Target, an Akkermansia acyl-CoA thioester hydrolase of the YbgC/YbaW family (possibly one domain of it): MNENYPCMPFVRTRQVAFHDTDASGVAHFTRLLCLVEEVEHEYLRSRGLEVLSPDCGWPRVHVEVDYSSSAGLGDWLSIELSLGHVGTSSLEWKFAVFHSERPVMQGRYVVVRVGRGGKPQAISEAEKECLISGFSKEGNACK

Starting binder, a nanobody of 113 residues: QVQLVESGGGLVQPGRSLRLSCAASGYTISYVLSAWYRQAPGKQRELVASIFPDDSTKYADSVKGRFTISRDNGKNTVYLQMNSLKPEDTAVYYCNVGGRAYWGQGTQVTVSS

Predicted structure:
């Protein structure tokens, strides 16, 4: 049960809502990805970083997901988020989603930093430190 | 960083009660599920009770009606009230927060005449 994490994950618990499901009561796979995105946005805000503004955006450019089992209406999902590679203007997010101990899905996605006009923009060293430190055992507040 | 410290275990007679506590530091438990697991000697660890962010709960059949999980978000602490204890409840009890992510070191509960 105890997993060996190279960094401490950021974890949230979310419930599958009616609007996440199709007619069978099963969560649509894209809605599960939206739950992961909500957790990413919570992390960014918790570090004092912007999710979206005229000068900041994080469009997705790559997504890989493996689905292991379904989730139904009312299920409580544990969403584990961690940071992978941090590039000059990109971030790799890794995620795993569980219902109790049963794997539902896992994967990674890459976002790129854009500035005004949607142009690529470097992530500052201060921002990189804020992003990375939230996953370290010695983590510091970045506000 | 994140620490979960269980307390409240001990040796008690059958039919008595114990209250376990799990104090969390370095992580806010109100955002995630919390659970109690137990492991008896030679057995696999089993889920006993869960509490979710909306305060809904779930229990193993073997403890329903006898055990109550609760949470105090202000103290960042999860509790397990164990009533009508039986010898088969003897185990090390572990606090879990965030699903697989964080585990306490465990507290021994022994129910013996």
């Amino acid at each position: 049960m105890n997993e060996n994490y190279p960094c401490m994950p950021f974890v949230r618990t979310r419930q599958v809502a009616f609007h996440d499901t199709d007619a069978s009561g099963v969560a649509h796979f894209t809605r599960l990805l939206c739950l992961v995105e909500e957790v990413e946005h919570e992390y960014l805000r918790s570090r004092g970083l912007e999710v979206l503004s005229p000068d900041c955006g994080w469009p997705r450019v790559h997504v890989e997901v493996d689905y292991s089992s379904s989730a139904g209406l009312g299920d409580w999902l544990s969403i584990e988020l961690s940071l992978g590679h941090v590039g000059t203007s990109s971030l790799e997010w890794k995620f795993a989603v569980f219902h109790s101990e049963r794997p539902v899905m896992q994967g990674r996605y890459v976002v790129v930093r854009v500035g005004r006009g949607g142009k690529p923009q470097a992530i500052s060293e201060a921002e990189k430190e804020c992003l990375i430190s939230g996953f370290s055992k010695e983590g510091n507040a970045c506000k | 960083q994140v620490q979960l410290v269980e307390s409240g275990g001990g040796l008690v007679q059958p039919g008595r009660s114990l209250r376990l506590s799990c104090a969390a530091s370095g992580y806010t438990i109100s955002y995630v599920l919390s659970a109690w697991y137990r492991q008896a000697p030679g057995k696999q660890r089993e889920l006993v009770a869960s509490i979710f962010p909306d305060d809904s709960t779930k229990y193993a059949d073997s403890v329903k009606g006898r055990f109550t999980i609760s949470r105090d978000n202000g103290k960042n602490t999860v509790y397990l009230q164990m009533n009508s204890l039986k010898p088969e409840d003897t185990a090390v009890y572990y606090c879990n927060v965030g699903g697989r992510a964080y585990w306490g070191q465990g507290t021994q509960v022994t129910v013996s005449s």

The site lay mainly on target strands, at Val11, Arg12, Thr13, Gln15, Trp76, Ser78, Glu80 and Phe98, with Met8 and Ser136 to Glu138 in loops. Initially, the nanobody's CDR1 loop ran along target residues 11 to 13, CDR2 rested on Trp76, and CDR3 reached Met8 and Glu80. Numbering is sequential along each chain, not by an antibody scheme.

Every structure and binding verdict here came from computation, not experiment. Each variant was compared with the parent sequence, the best design up to that point.

## Variant 1: position 56

Changing serine 56 to methionine in CDR2 gave a much poorer predicted binder. Ser56 had only grazed the target's Trp76, and the variant could not be placed confidently on the target. A longer side chain may not have fitted this edge of the interface.

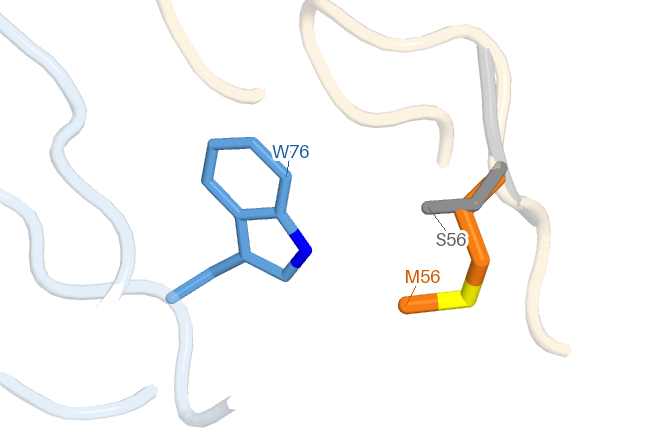
Serine 56 to methionine near Trp76, overlaid on the parent's pose, with the old side chain gray, the new one orange and target residues blue. Only one of the repeated predictions is pictured each time, with dashes for its possible hydrogen bonds; only those that persist from model to model count as bonds in the text.

## Variant 2: positions 31 and 53

With tyrosine 31 to glutamate and proline 53 to glutamate, the variant was a far poorer predicted binder. In CDR1, Tyr31 had packed on the target's Arg12 and shared a backbone hydrogen bond with Thr13. In CDR2, Pro53 had leaned on Thr13 and Trp76. No reliable pose remained. Burying a charge in place of proline could be costly, but neither change was tested alone.

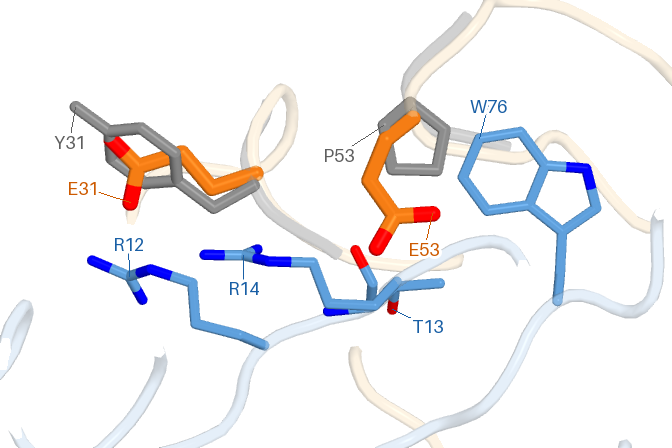
Tyrosine 31 and proline 53 to glutamate, overlaid on the parent's pose, with target Arg12, Thr13, Arg14 and Trp76.

## Variant 3: position 31

Tyrosine 31 to alanine made a better predicted binder, which became the parent sequence. Ala31 still touched the target's Arg12 and kept the hydrogen bond to Thr13, since a bond between backbones needs no particular side chain. The ring was apparently dispensable, although the unchanged contacts did not explain the gain.

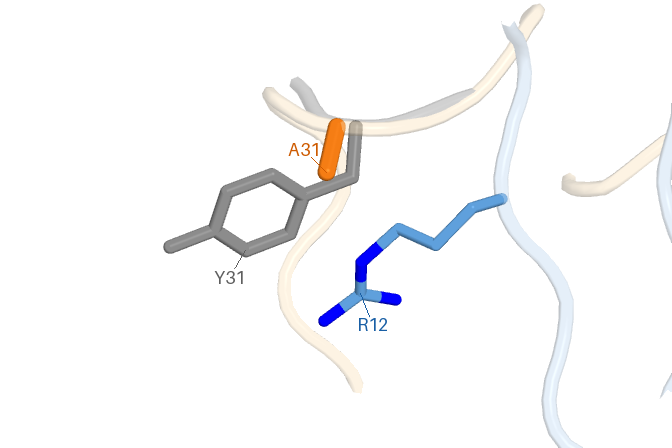
Tyrosine 31 to alanine beside target Arg12.

## Variant 4: positions 33 and 102

Leucine 33 to serine, together with tyrosine 102 to leucine, produced a better predicted binder, and both changes were carried forward. In CDR1, Ser33 preserved the packing and backbone hydrogen bond with the target's Thr13. In CDR3, Leu102 stayed against Met8, a suitably nonpolar partner, but gave up tyrosine's hydrogen bond to the Pro9 backbone.

Elsewhere, the binder's Val2 gained packing and a backbone hydrogen bond with Lys137, while its Tyr27 lost a hydrogen bond to the Val11 backbone and settled against Met8. This rearrangement may have helped, but neither change could be credited separately.

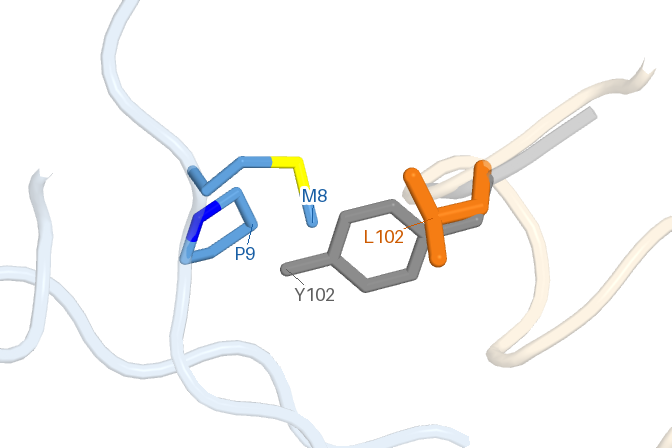
Tyrosine 102 to leucine near target Met8 and Pro9.

## Variant 5: position 52

A much poorer predicted binder resulted from phenylalanine 52 to leucine in CDR2. Leu52 still met the target's Trp76, and the binder's Tyr27 gained packing on Val11. However, Val2 lost its hold on Lys137, and Ser33 no longer packed on Thr13. A flat aromatic ring probably supported the pose against tryptophan better than a branched side chain did.

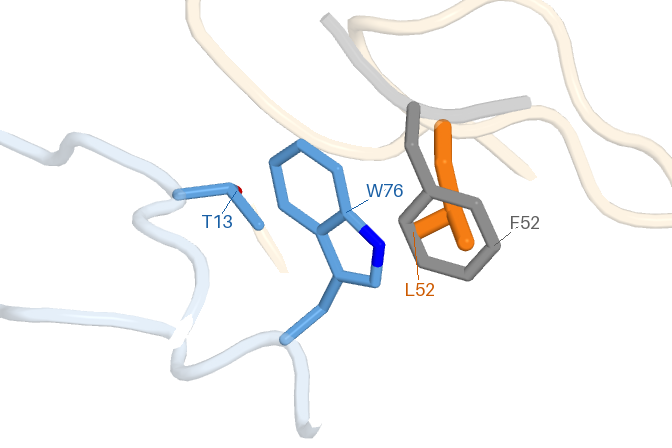
Phenylalanine 52 to leucine with target Thr13 and Trp76.

## Variant 6: positions 31 and 52

Combining alanine 31 to serine with phenylalanine 52 to leucine also gave a far poorer predicted binder. Ser31 retained the contacts with the target's Arg12 and Thr13, and Leu52 touched Trp76. Again, the binder's Val2 stopped packing on Lys137, as did Ser33 on Thr13. Leucine had caused these losses alone, making it the likelier culprit.

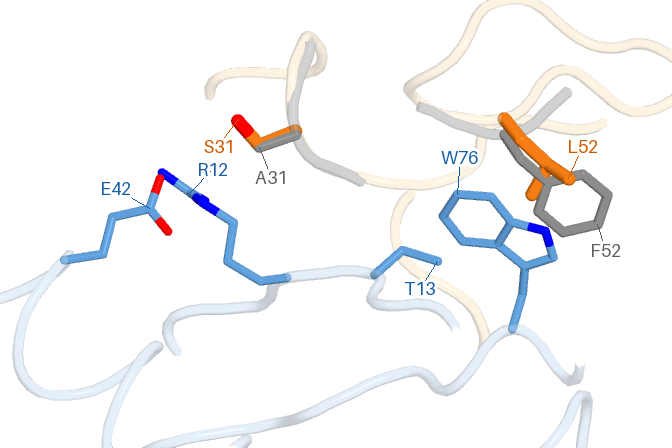
Alanine 31 to serine and phenylalanine 52 to leucine, with target Arg12, Thr13, Glu42 and Trp76.

## Variant 7: position 98

Glycine 98 to histidine in CDR3 left the nanobody a much poorer predicted binder. Gly98 had just brushed the target's Val11 and Ser78, and with histidine the pose became uncertain. Glycine permits close approach and unusual backbone angles, either of which the loop may have needed.

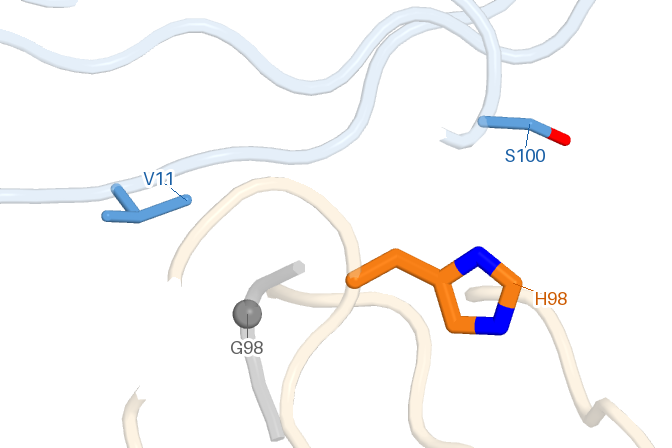
Glycine 98 to histidine, overlaid on the parent's pose, with target Val11 and Ser100.

## Variant 8: position 52

The variant carrying phenylalanine 52 to glycine was a far poorer predicted binder. The change removed the ring that had packed on the target's Trp76, and no dependable pose was found. As with leucine, this suggested a need for a broad aromatic surface.

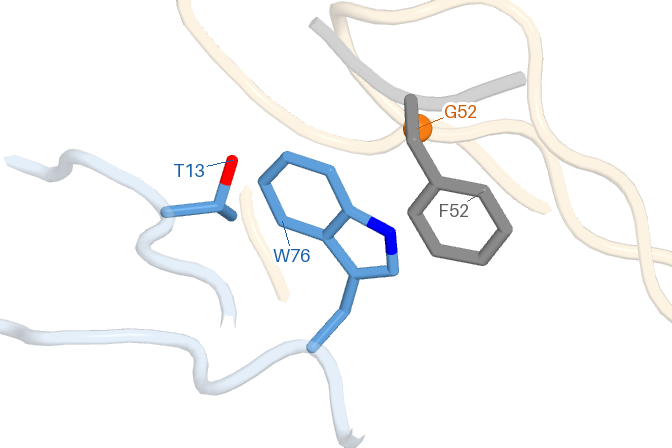
Phenylalanine 52 to glycine near target Thr13 and Trp76.

## Variant 9: positions 32 and 56

Valine 32 to alanine and serine 56 to tryptophan together made a much poorer predicted binder. Val32 in CDR1 had packed on the target's Val11 and Arg12, while Ser56 had scarcely reached Trp76. The variant lacked a convincing pose, perhaps through lost nonpolar surface at 32, added bulk at 56, or both.

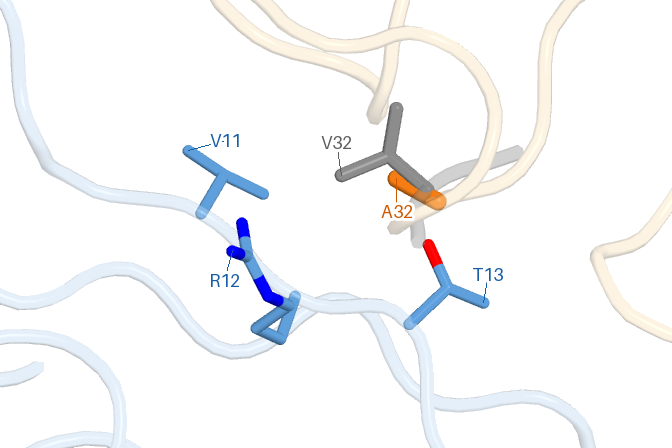
Valine 32 to alanine, overlaid on the parent's pose, with target Val11, Arg12 and Thr13.

## Variant 10: positions 31 and 32

Pairing alanine 31 to tyrosine with valine 32 to tryptophan yielded a far poorer predicted binder. The original residues had lain along the target's Val11 to Thr13, but their replacements had no trustworthy placement. Tyr31 had been accommodated in the starting design, so crowding by Trp32 was the more plausible cause.

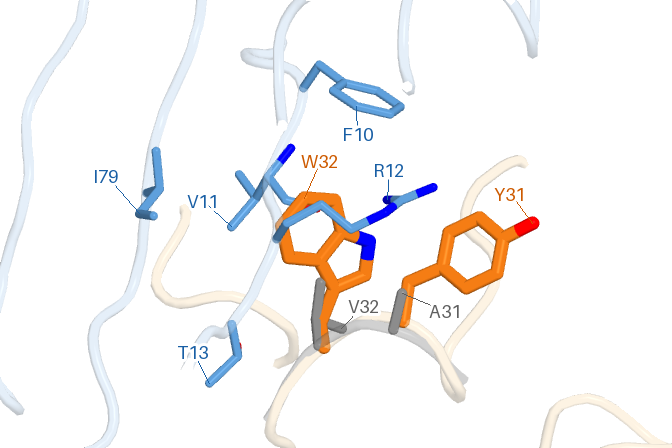
Alanine 31 to tyrosine and valine 32 to tryptophan, overlaid on the parent's pose, with target Phe10 to Thr13 and Ile79.

## Variant 11: positions 33 and 54

After serine 33 to aspartate and aspartate 54 to tyrosine, the nanobody was a much poorer predicted binder. Ser33 had held the target's Thr13, and Asp54 in CDR2 had packed on Trp76. Although tyrosine can stack on tryptophan, no confident complex emerged, and the two effects could not be separated.

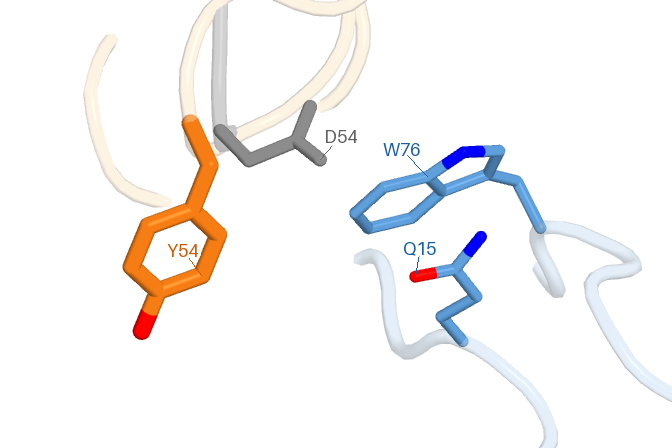
Aspartate 54 to tyrosine, overlaid on the parent's pose, with target Gln15 and Trp76.

## Variant 12: position 27

Tyrosine 27 to leucine in CDR1 gave a far poorer predicted binder. Tyr27 had rested on the target's Met8, and leucine, though nonpolar, did not sustain a reliable pose. The ring may have suited methionine's sulfur or helped shape the loop.

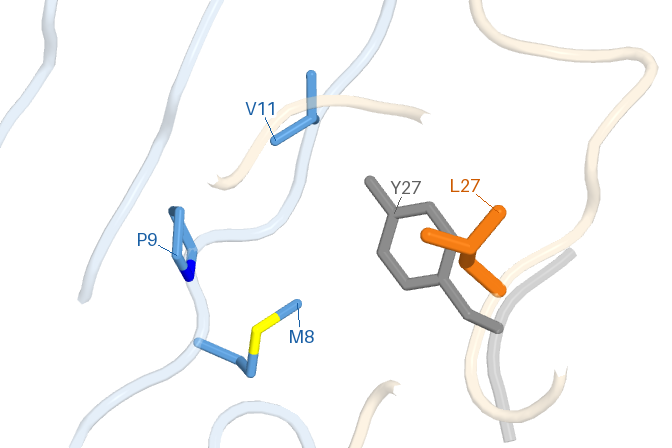
Tyrosine 27 to leucine, overlaid on the parent's pose, with target Met8, Pro9 and Val11.

## Variant 13: positions 27 and 53

A much poorer predicted binder came from tyrosine 27 to aspartate plus proline 53 to valine. These replaced the ring on the target's Met8 and the rigid residue against Thr13 and Trp76, leaving the pose unresolved. Losing Tyr27 might have sufficed, so proline's role stayed uncertain.

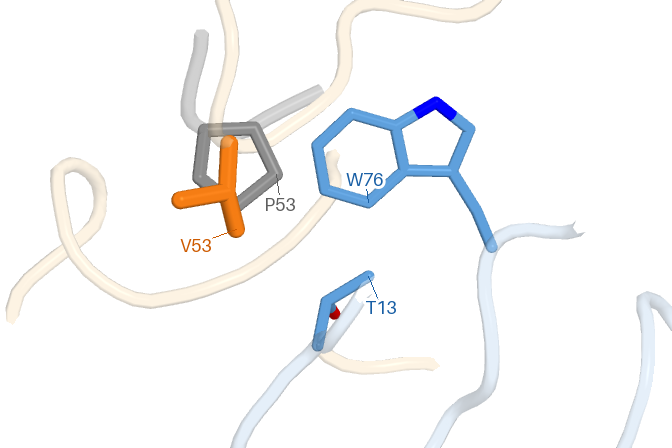
Proline 53 to valine, overlaid on the parent's pose, with target Thr13 and Trp76.

## Variant 14: positions 31 and 33

Alanine 31 to arginine with serine 33 to glutamate made a better predicted binder, and this became the parent sequence. Arg31 packed on the target's Arg12, Glu33 packed on Thr13, and both kept their backbone hydrogen bonds to Thr13. Long charged side chains can offer nonpolar stems for packing while their tips reach water. No new contact appeared, however, so the gain was unexplained and belonged to the pair.

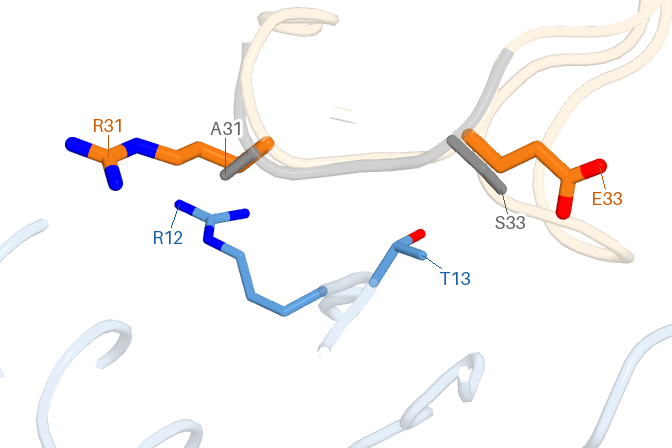
Alanine 31 to arginine and serine 33 to glutamate, with target Arg12 and Thr13.

## Variant 15: position 98

Glycine 98 to serine produced a far poorer predicted binder. Even this small addition near the target's Val11 and Ser78 left no credible pose, strengthening the inference that tight space or backbone geometry called for glycine.

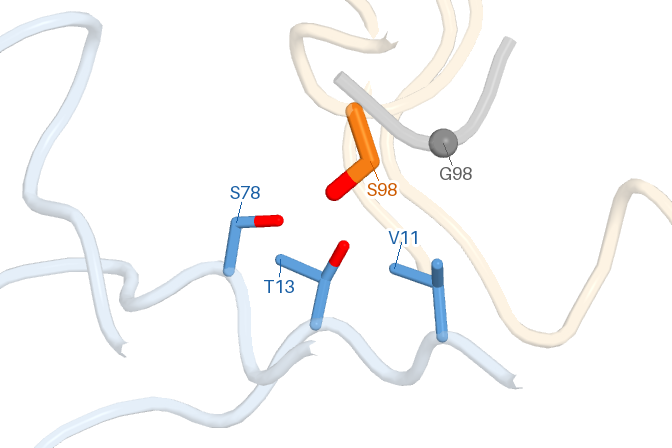
Glycine 98 to serine, overlaid on the parent's pose, with target Val11, Thr13 and Ser78.

## Variant 16: position 52

In the new parent sequence, phenylalanine 52 to leucine again gave a much poorer predicted binder. This time the nanobody could not be confidently placed at all. Arg31 and Glu33 evidently did not compensate for losing the ring against the target's Trp76.

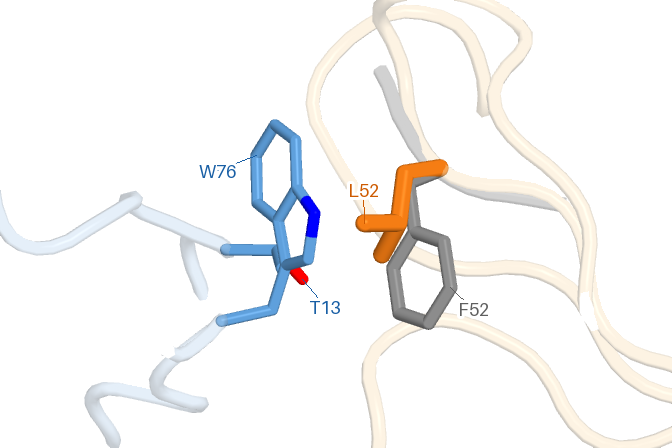
Phenylalanine 52 to leucine, overlaid on the parent's pose, with target Thr13 and Trp76.

## Variant 17: positions 98 and 102

With glycine 98 to leucine and leucine 102 to asparagine, the variant was a far poorer predicted binder. It added bulk near the target's Val11 and Ser78, made the partner of Met8 polar, and had no reliable pose. The earlier results at 98 suggested that losing glycine could account for this alone.

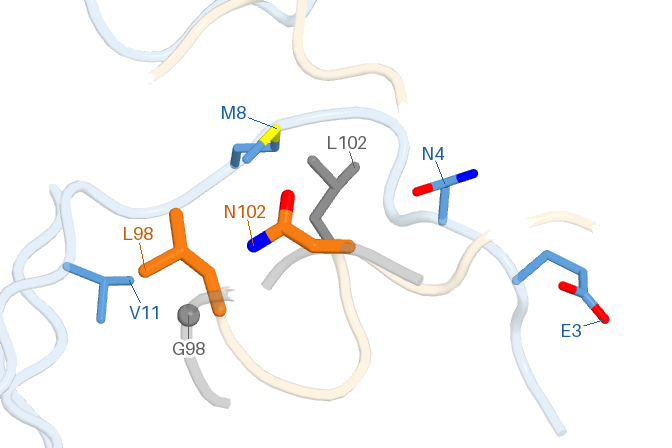
Glycine 98 to leucine and leucine 102 to asparagine, overlaid on the parent's pose, with target Glu3, Asn4, Met8 and Val11.

## The resulting design

Variant 14 was the best overall: QVQLVESGGGLVQPGRSLRLSCAASGYTISRVESAWYRQAPGKQRELVASIFPDDSTKYADSVKGRFTISRDNGKNTVYLQMNSLKPEDTAVYYCNVGGRALWGQGTQVTVSS

It differed from the start by tyrosine 31 to arginine, leucine 33 to glutamate and tyrosine 102 to leucine. It was a far better predicted binder, with moderate confidence in its modelled interface.

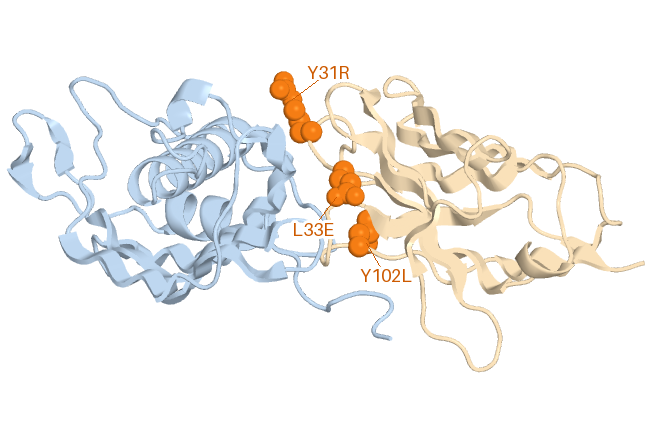
The final complex, with the target pale blue, the binder pale orange and side chains differing from the start as orange spheres.

## What this target wants

The predictions favored aromatic rings at binder positions 52 and 27, against the target's Trp76 and Met8, and glycine at 98. Positions 31 and 33 gripped Thr13 through their backbones and accepted varied side chains, with arginine and glutamate the best pair tried. Nonpolar Leu102 suited Met8.

Val32 on the target's Val11 and Arg12, and Pro53 and Asp54 on Trp76, seemed worth keeping, though they were changed only in pairs. The binder's Val2 held Lys137, and its Arg100 formed a salt bridge with Glu80 and packed on Phe98, but neither was varied. The predictions argued against removing the rings at 27 or 52, adding a side chain at 98, or putting a large residue at 56.